# Fitting a minibinder to a PA2169 family helical bundle

A surface built from helices poses a mixed chemical problem. At this site on a PA2169 family four-helix-bundle protein from Sphingobacterium, leucines, isoleucines and phenylalanines lie among charged and amide side chains. A binder has to cover nonpolar surface while leaving each polar group either a partner or access to water.

Target sequence: MDAVKKTVDLTNQLIGINNDRQTWYTKALNELTGIENLDLKSILEELLEQAKKFANELSPFVVINGQEPATNTTISGRFQFFWSDIRSTLAQLERKQLLVECEQIENTTRDLYKNVLDHAPHLSDKLVTVLQTQVEIHHMSYEKIHALK

Starting minibinder, 93 residues: MSEEDYKEMKKKLKIIFKIIKKKAEENPDFKKKYPGLIKFLDDEFLESDDEVYVFYVVLVLKNKIDNIKDFFSDEEVKEMKKNLKEIFEILNN

Predicted complex (target, then binder):
Amino acid sequence: MDAVKKTVDLTNQLIGINNDRQTWYTKALNELTGIENLDLKSILEELLEQAKKFANELSPFVVINGQEPATNTTISGRFQFFWSDIRSTLAQLERKQLLVECEQIENTTRDLYKNVLDHAPHLSDKLVTVLQTQVEIHHMSYEKIHALK
Amino acid sequence: MSEEDYKEMKKKLKIIFKIIKKKAEENPDFKKKYPGLIKFLDDEFLESDDEVYVFYVVLVLKNKIDNIKDFFSDEEVKEMKKNLKEIFEILNN
Repeated sequence: MDAVKKTVDLTNQLIGINNDRQTWYTKALNELTGIENLDLKSILEELLEQAKKFANELSPFVVINGQEPATNTTISGRFQFFWSDIRSTLAQLERKQLLVECEQIENTTRDLYKNVLDHAPHLSDKLVTVLQTQVEIHHMSYEKIHALK
Repeated sequence: MSEEDYKEMKKKLKIIFKIIKKKAEENPDFKKKYPGLIKFLDDEFLESDDEVYVFYVVLVLKNKIDNIKDFFSDEEVKEMKKNLKEIFEILNN
């Protein structure tokens, strides 16, 4: 029974961080302006849709164990604090600082996925396959952020 | 993770928090540049018993320290990184 609770808790951590990614990227897309940022906007839209898809793919693994998928976790919304660390000048976000914060959010996401995979030996084969696929897809998107830096 | 390992991890995390919070009190430029990080390190969090939340904070700090290090002395950076390394040794044993 401890293993089932741990599986639900770990899966809800990943749902929660993907919800935080969705909130953060939605705010970034609402505030990002300028034709010089169309390339960045495209990547932020990709990351937003990826975060939605990842959370949706994980929710069944919480529900099948009789729990509710996270909609707000203890970590939900805390990426929003880092929005204040992005300076804006002339009513525009600084692109470099936005990219730094994006990279850090995605690094934290990658590290949480790695921790879940490394420390949850009782995960079902189906869940492990979903997580490994999400990690691979995430890595490809992460490399696009690096290309813009 | 054992209860003893969790308590040890939290102690090391508190050392890192103290160094950063002290810098925010002493250096207005740091406080002005990183108000979001300072809010993230809320003292109420240090009193949390939520293991999941504590681990999340460790991951965030791992990814933030190199960004902020220019505001800190070499000794402060070394101490923060030492405590972070020890936290990850606990996690990886």

All structures and outcomes here were computed rather than measured, and real binding may differ. Each mutant was made from the best design so far, the incumbent, and compared with it. Replacements were always in the binder, which initially met the target mainly through its third and fifth helices.

## 1. Asn92Lys

When Asn92Lys was introduced, the predicted complex was about as tight as before. Neither side chain, in the binder's sixth helix, kept steady contact with the target, so the added charge presumably had no partner. Binder Asn63 stopped resting against target Asn107, at no evident cost. The starting design remained the incumbent.

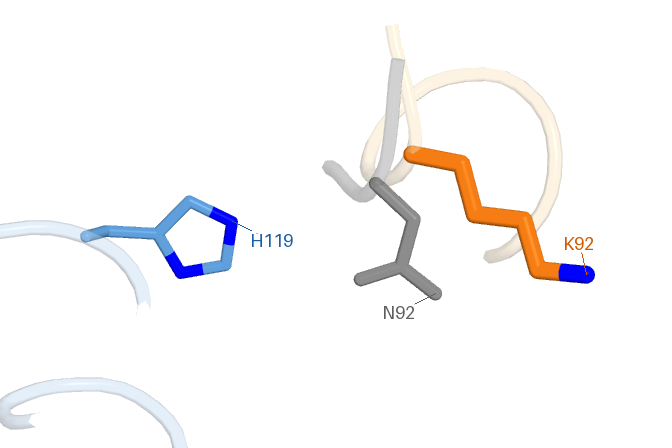
Asn92Lys, with the old side chain in gray, the new one in orange and target His119 in blue. These views use one predicted model apiece and draw its polar contacts as dashes; only those that persist from model to model count as bonds in the text.

## 2. Gly36Tyr, Phe40Asp and Lys64Leu

Following Gly36Tyr, Phe40Asp and Lys64Leu, the binder was predicted to bind less tightly, and the mutant was dropped. In the third helix, the Gly36 backbone had hydrogen-bonded to target Asp85, while Phe40 lay against target Arg78, Phe81 and Phe82. In the fifth, Lys64 had formed a salt bridge with target Glu101.

The mutant could not be placed reliably on the target. A carboxylate among aromatic rings and a lost charge pair were both plausible costs, but their shares could not be separated.

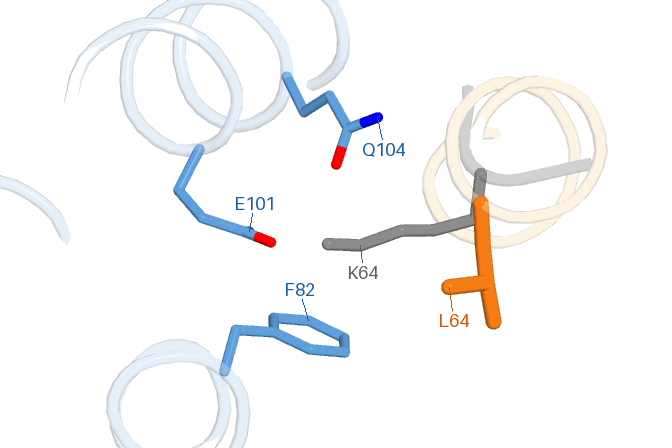
Lys64Leu, overlaid on the incumbent's pose, with target Phe82, Glu101 and Gln104.

## 3. Phe40Leu, Lys62Arg and Asn67Arg

There was reason to expect that Phe40Leu, Lys62Arg and Asn67Arg made binding far weaker, so the incumbent stayed. On the binder's fifth helix, Lys62 had paired with target Asp111 close to the positive target Arg110, and Asn67 had hydrogen-bonded to target Gln104. No dependable arrangement emerged for the mutant. Leucine may have covered the target's phenylalanines less well than a ring did, and either arginine may have been awkward to accommodate.

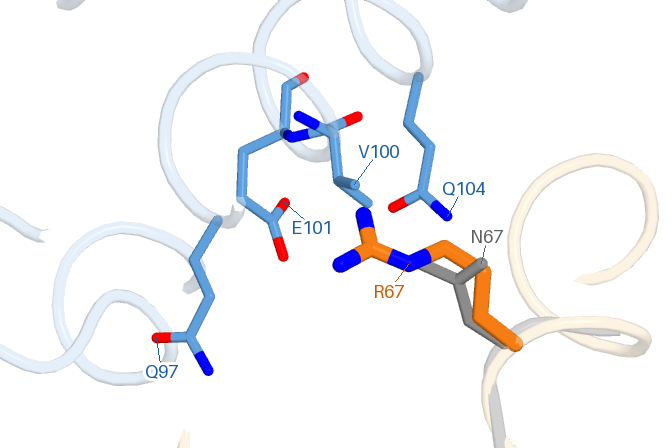
Asn67Arg, superimposed on the incumbent's pose, with target Gln97, Val100, Glu101 and Gln104.

## 4. Lys39Phe, Phe40Leu and Tyr56Phe

Together, Lys39Phe, Phe40Leu and Tyr56Phe greatly reduced predicted affinity and were discarded. Binder Lys39 had leaned on target Phe81, and Tyr56, in the fifth helix, had sat among target Ile75, Arg78, Phe79 and Thr108. The new contacts were uncertain. All the incoming side chains were nonpolar, which suggested that hydrophobicity alone could not substitute for a particular shape or polar group.

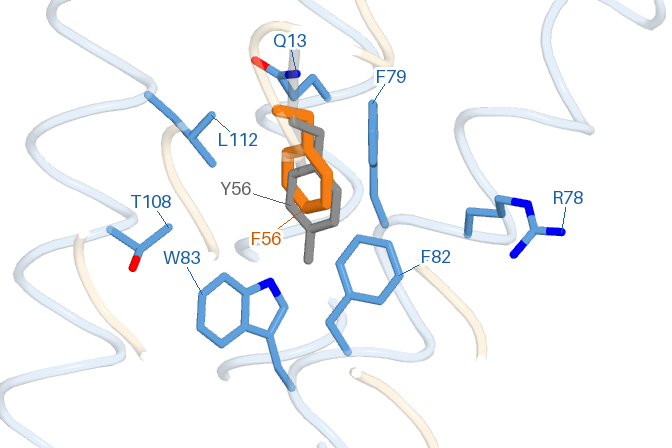
Tyr56Phe among target residues including Arg78, Phe79, Phe82 and Thr108.

## 5. Asn67Asp

When Asn67Asp was introduced alone, the modelled complex was far weaker, and the incumbent stood. Asparagine had hydrogen-bonded to target Gln104, whereas the mutant had no trustworthy placement. Aspartate has nearly the same shape, but its side chain cannot donate a hydrogen bond. That loss, or repulsion from target Glu101, might have been responsible.

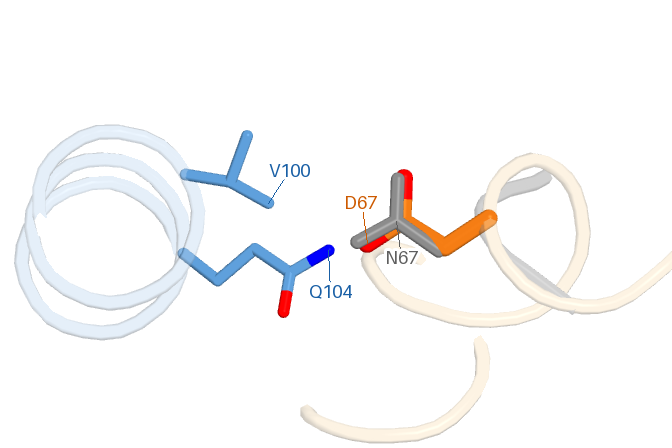
Asn67Asp, laid onto the incumbent's pose, with target Val100 and Gln104.

## 6. Lys64Ser

Following Lys64Ser, the binder was expected to hold the target less tightly, so lysine was retained. It had lain against target Phe82 and Gln104, hydrogen-bonded to that glutamine and paired with target Glu101. Lysine offers both a hydrocarbon stem and a charged tip. The mutant's binding geometry was unresolved, but a short, neutral serine could probably replace neither.

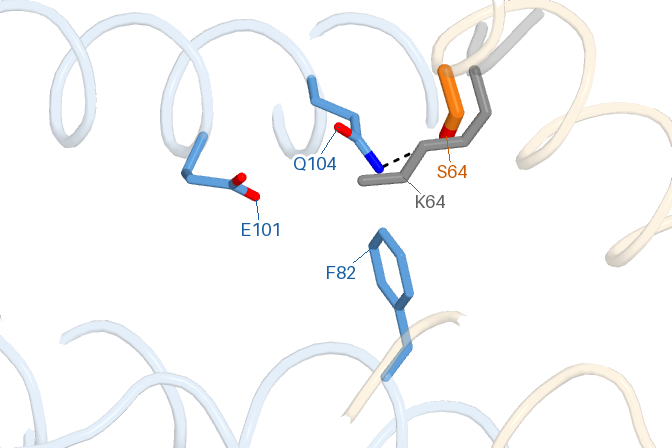
Lys64Ser with target Phe82, Glu101 and Gln104.

## 7. Phe40Gln, Leu59Ile and Asn63Lys

There were grounds to expect that Phe40Gln, Leu59Ile and Asn63Lys made binding much weaker, and none was kept. In the binder's fifth helix, Leu59 had touched target Asp111 and Leu112, while Asn63 hydrogen-bonded to target Thr108 and Asp111. The prediction did not settle on a complex. A long lysine may have disrupted those close polar bonds, although the lost ring at 40 and altered branching at 59 were also candidates.

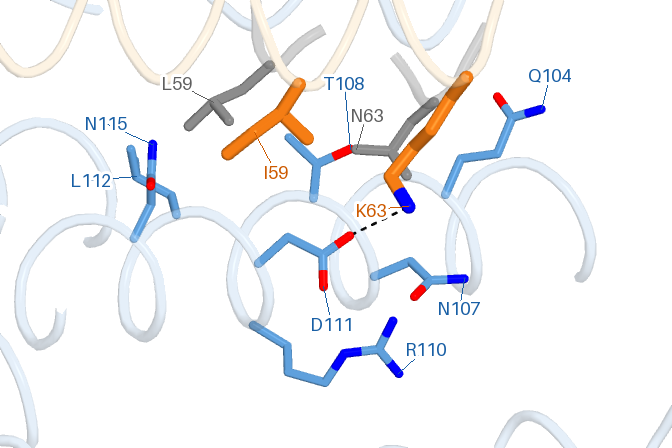
Asn63Lys and Leu59Ile with target residues including Gln104, Thr108, Asp111 and Leu112.

## 8. Asn67Lys

Asn67Lys was computed to be an affinity-reducing change and was not adopted. What became of the hydrogen bond to target Gln104 was unclear, because the mutant's position was uncertain. Both charges had now fared worse than asparagine, lysine less severely than aspartate. This hinted that the position suited a small, neutral side chain.

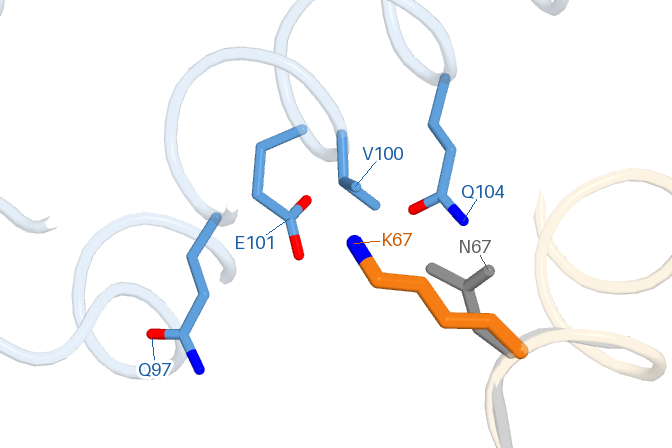
Asn67Lys, overlaid on the incumbent's pose, with target Gln97, Val100, Glu101 and Gln104.

## 9. Val52Leu, Phe55Ala and Lys64Pro

When Val52Leu, Phe55Ala and Lys64Pro entered the fifth helix, the predicted complex was far weaker, leaving the incumbent in place. Binder Val52 had touched target Gln13, and Phe55 had covered target Leu112 and Asn115. No reliable new contacts could be read. Proline removed the lysine's charge and may have distorted the helix, while alanine gave up a broad ring, so little could be concluded about Leu52 itself.

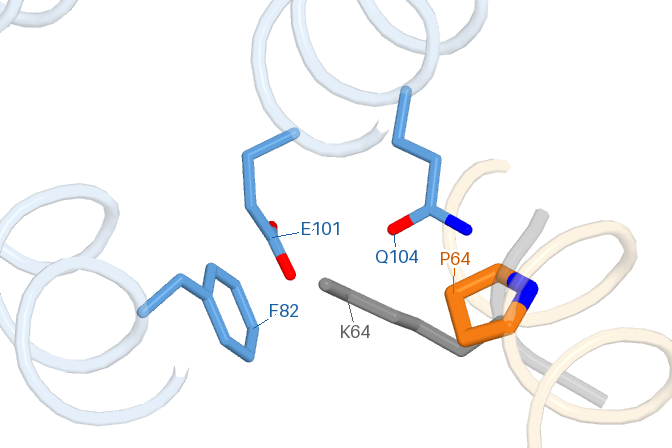
Lys64Pro, superimposed on the incumbent's pose, with target Phe82, Glu101 and Gln104.

## 10. Tyr56Arg, Asn67Gln and Leu91Gly

Following Tyr56Arg, Asn67Gln and Leu91Gly, the binder was predicted to bind far less tightly and was set aside. It found no well-defined seat on the target. Arginine may have brought charge into the tyrosine's place beside target Arg78, and glutamine lengthened the side chain that had met target Gln104. Leu91 had only grazed target His119, but glycine could have loosened the binder's sixth helix.

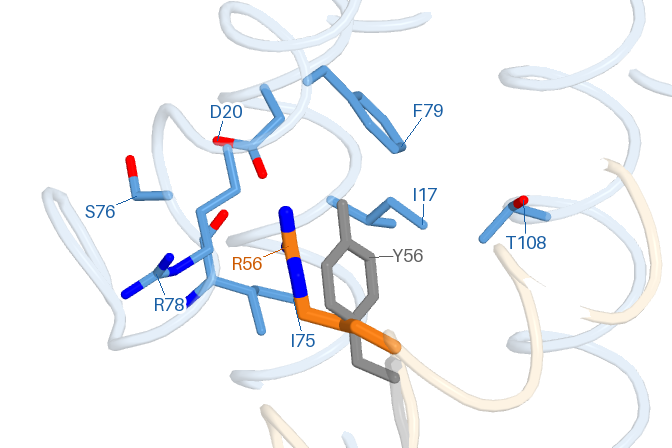
Tyr56Arg, laid onto the incumbent's pose, with target residues including Ile75, Arg78, Phe79 and Thr108.

## 11. Val52Phe, Asn67Ser and Phe88Leu

There was reason to expect that Val52Phe, Asn67Ser and Phe88Leu made binding stronger, and this mutant became the incumbent. Where valine had reached only target Gln13, Phe52 also met target Leu10, Ile75 and Leu112. Ser67 did not maintain the bond to target Gln104, and position 88, in the sixth helix, had no lasting target contact before or after. Burial of the new ring was the likeliest explanation, though the replacements were not tested separately.

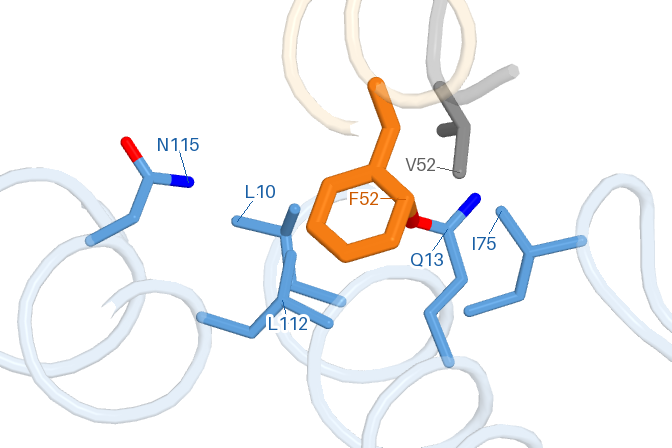
Val52Phe with target Leu10, Gln13, Ile75, Leu112 and Asn115.

## 12. Phe52Ile

Phe52Ile sharply reduced modelled affinity, so phenylalanine stayed. Isoleucine, like the original valine, touched only target Gln13, and a contact gained between binder Tyr56 and target Phe79 did not compensate. This single replacement supported the inference that position 52 needed the ring's reach to meet target Leu10, Ile75 and Leu112.

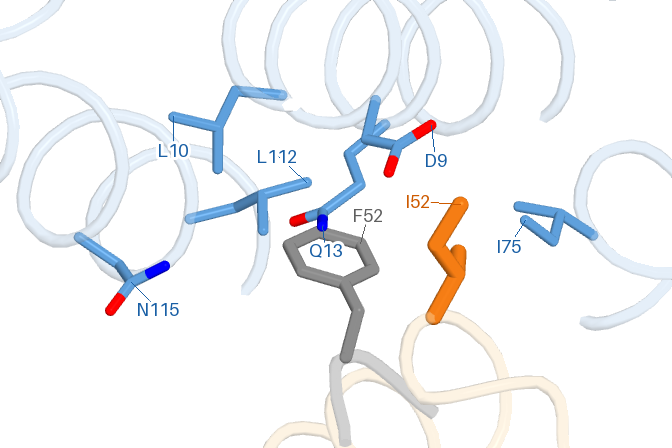
Phe52Ile with target residues including Leu10, Gln13, Ile75 and Leu112.

## 13. Pro35Asp

When Pro35Asp was introduced, the computed complex was weaker, and the incumbent was kept. Proline, at the start of the binder's third helix, had rested on target Ser84. Aspartate instead made a backbone hydrogen bond with target Asp85, and binder Lys33 reached target Thr89, but binder Tyr53 lost its packing and hydrogen bond with target Arg78. Those losses, or a negative charge near Asp85, may have outweighed the gains.

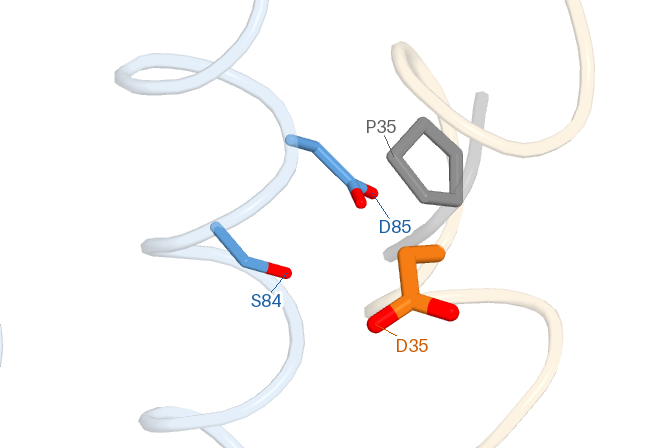
Pro35Asp with target Ser84 and Asp85.

## 14. Leu59Ala

Following Leu59Ala, the binder was predicted to bind far more tightly and became the incumbent. Leucine had lain against target Asp111 and Leu112, whereas alanine met target Thr108. Binder Phe52 now also reached target Leu14 and Ile17, and binder Lys33 gained a backbone hydrogen bond with target Ser88. In exchange, binder Tyr53 lost its hydrogen bond to target Arg78, and binder Phe55 left target Leu112.

Leucine had perhaps acted as a spacer. Trimming one side chain can let a whole helix settle closer and improve contacts some turns away.

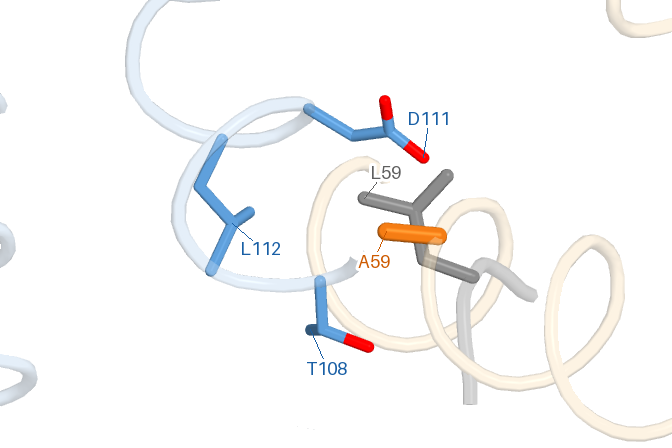
Leu59Ala with target Thr108, Asp111 and Leu112.

## 15. Ile38Val, Phe45Leu and Asn93Ser

There were grounds to expect that Ile38Val, Phe45Leu and Asn93Ser strengthened binding, and all were carried forward. In the binder's fourth helix, Phe45 had leaned on target Arg78, while Leu45 lay against Thr74 and Ile75 in a target loop. Binder positions 38 and 93 made no steady target contact in either form, and the bond from binder Lys33 to target Ser88 disappeared. A better fit to the loop was plausible, but indirect effects of the other replacements could not be excluded.

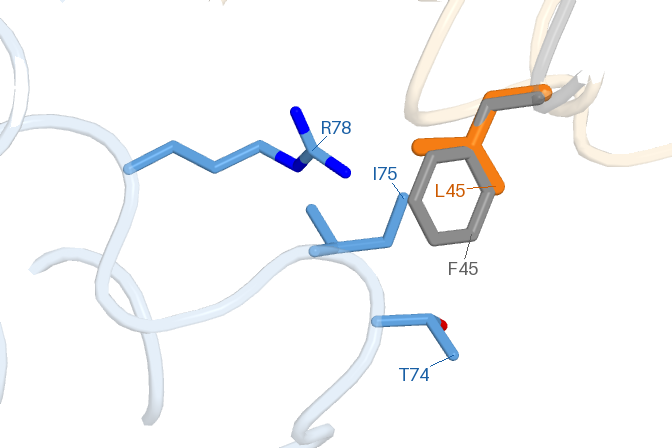
Phe45Leu with target Thr74, Ile75 and Arg78.

## 16. Phe40His, Glu51Pro and Leu91Val

The combination of Phe40His, Glu51Pro and Leu91Val greatly lowered predicted affinity and was rejected. The more polar His40 kept target Phe81 but lost Arg78 and Phe82. Pro51, in the fifth helix, gave up the glutamate's salt bridge to target Lys6. Val91 only brushed target His119, where leucine had by now made packing contact and a backbone hydrogen bond.

Binder Asn63 gained a hydrogen bond to target Thr108, but binder Lys39, Asp42 and Phe52 parted from target Phe81, Arg78 and Leu14, respectively. Such scattered losses could not be assigned to one replacement.

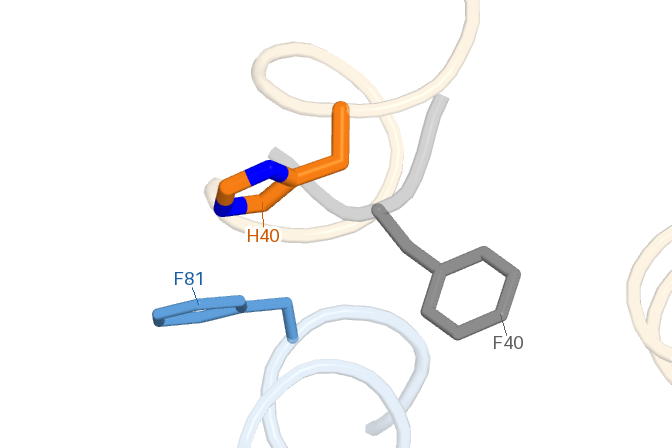
Phe40His with target Phe81, the incumbent being laid onto the mutant's pose.

## 17. Lys62Tyr

When Lys62Tyr was introduced, the modelled complex was far weaker, and lysine was retained. It had lain against target Asp111 and formed a salt bridge with it, whereas tyrosine scarcely reached that residue. The bridge between binder Glu51 and target Lys6 also vanished. The charge pair with Asp111 was apparently worth more than any relief from repulsion by target Arg110.

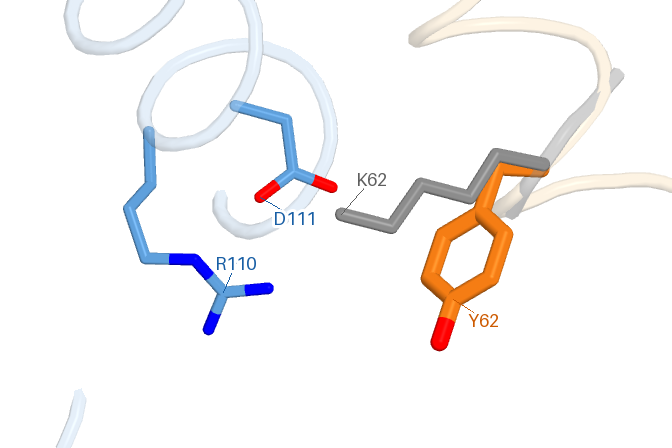
Lys62Tyr with target Arg110 and Asp111.

## What this target wanted from a binder

The best design overall was mutant 15, predicted to bind far better than the start. It carried Ile38Val, Phe45Leu, Val52Phe, Leu59Ala, Asn67Ser, Phe88Leu and Asn93Ser.

Final sequence: MSEEDYKEMKKKLKIIFKIIKKKAEENPDFKKKYPGLVKFLDDELLESDDEFYVFYVVAVLKNKIDSIKDFFSDEEVKEMKKNLKEILEILNS

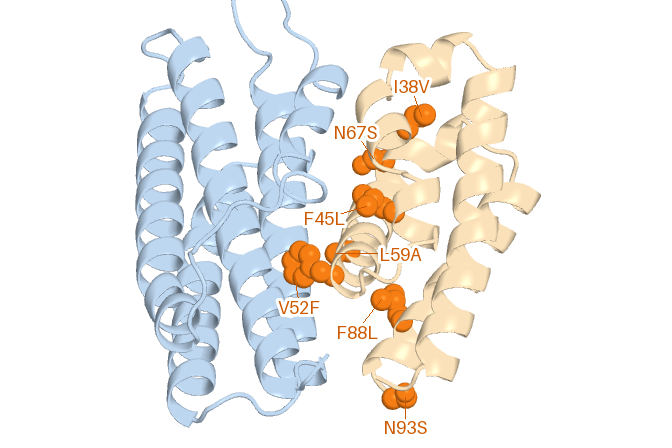
The final complex, with the target in pale blue, the binder in pale orange and side chains differing from the start as orange spheres.

The predictions favored large and small side chains in specific places along the binder's fifth helix. The clearest cases were an aromatic ring at 52, reaching target Leu10, Leu14, Ile17, Ile75 and Leu112, and a small alanine at 59, facing target Thr108. Binder Tyr56 extended this packing, Phe40 covered target Arg78, Phe81 and Phe82, and Leu45 met the target loop, although these positions were changed only in combinations.

Among the polar contacts, the predictions favored binder lysines at 62 and 64, paired with target Asp111 and Glu101. The best design also kept Asn63 bonded to target Asp111 and had a small, neutral serine at 67, which hydrogen-bonded to target Gln104 in the final model. Its Asp42 and Glu51 paired with target Arg78 and Lys6, and its Pro35 preceded backbone hydrogen bonds to target Asp85.

The predictions argued against a short, branched side chain at binder position 52, leucine's bulk at 59, either charge at 67, aspartate at 35, and giving up the salt bridges at 62 and 64.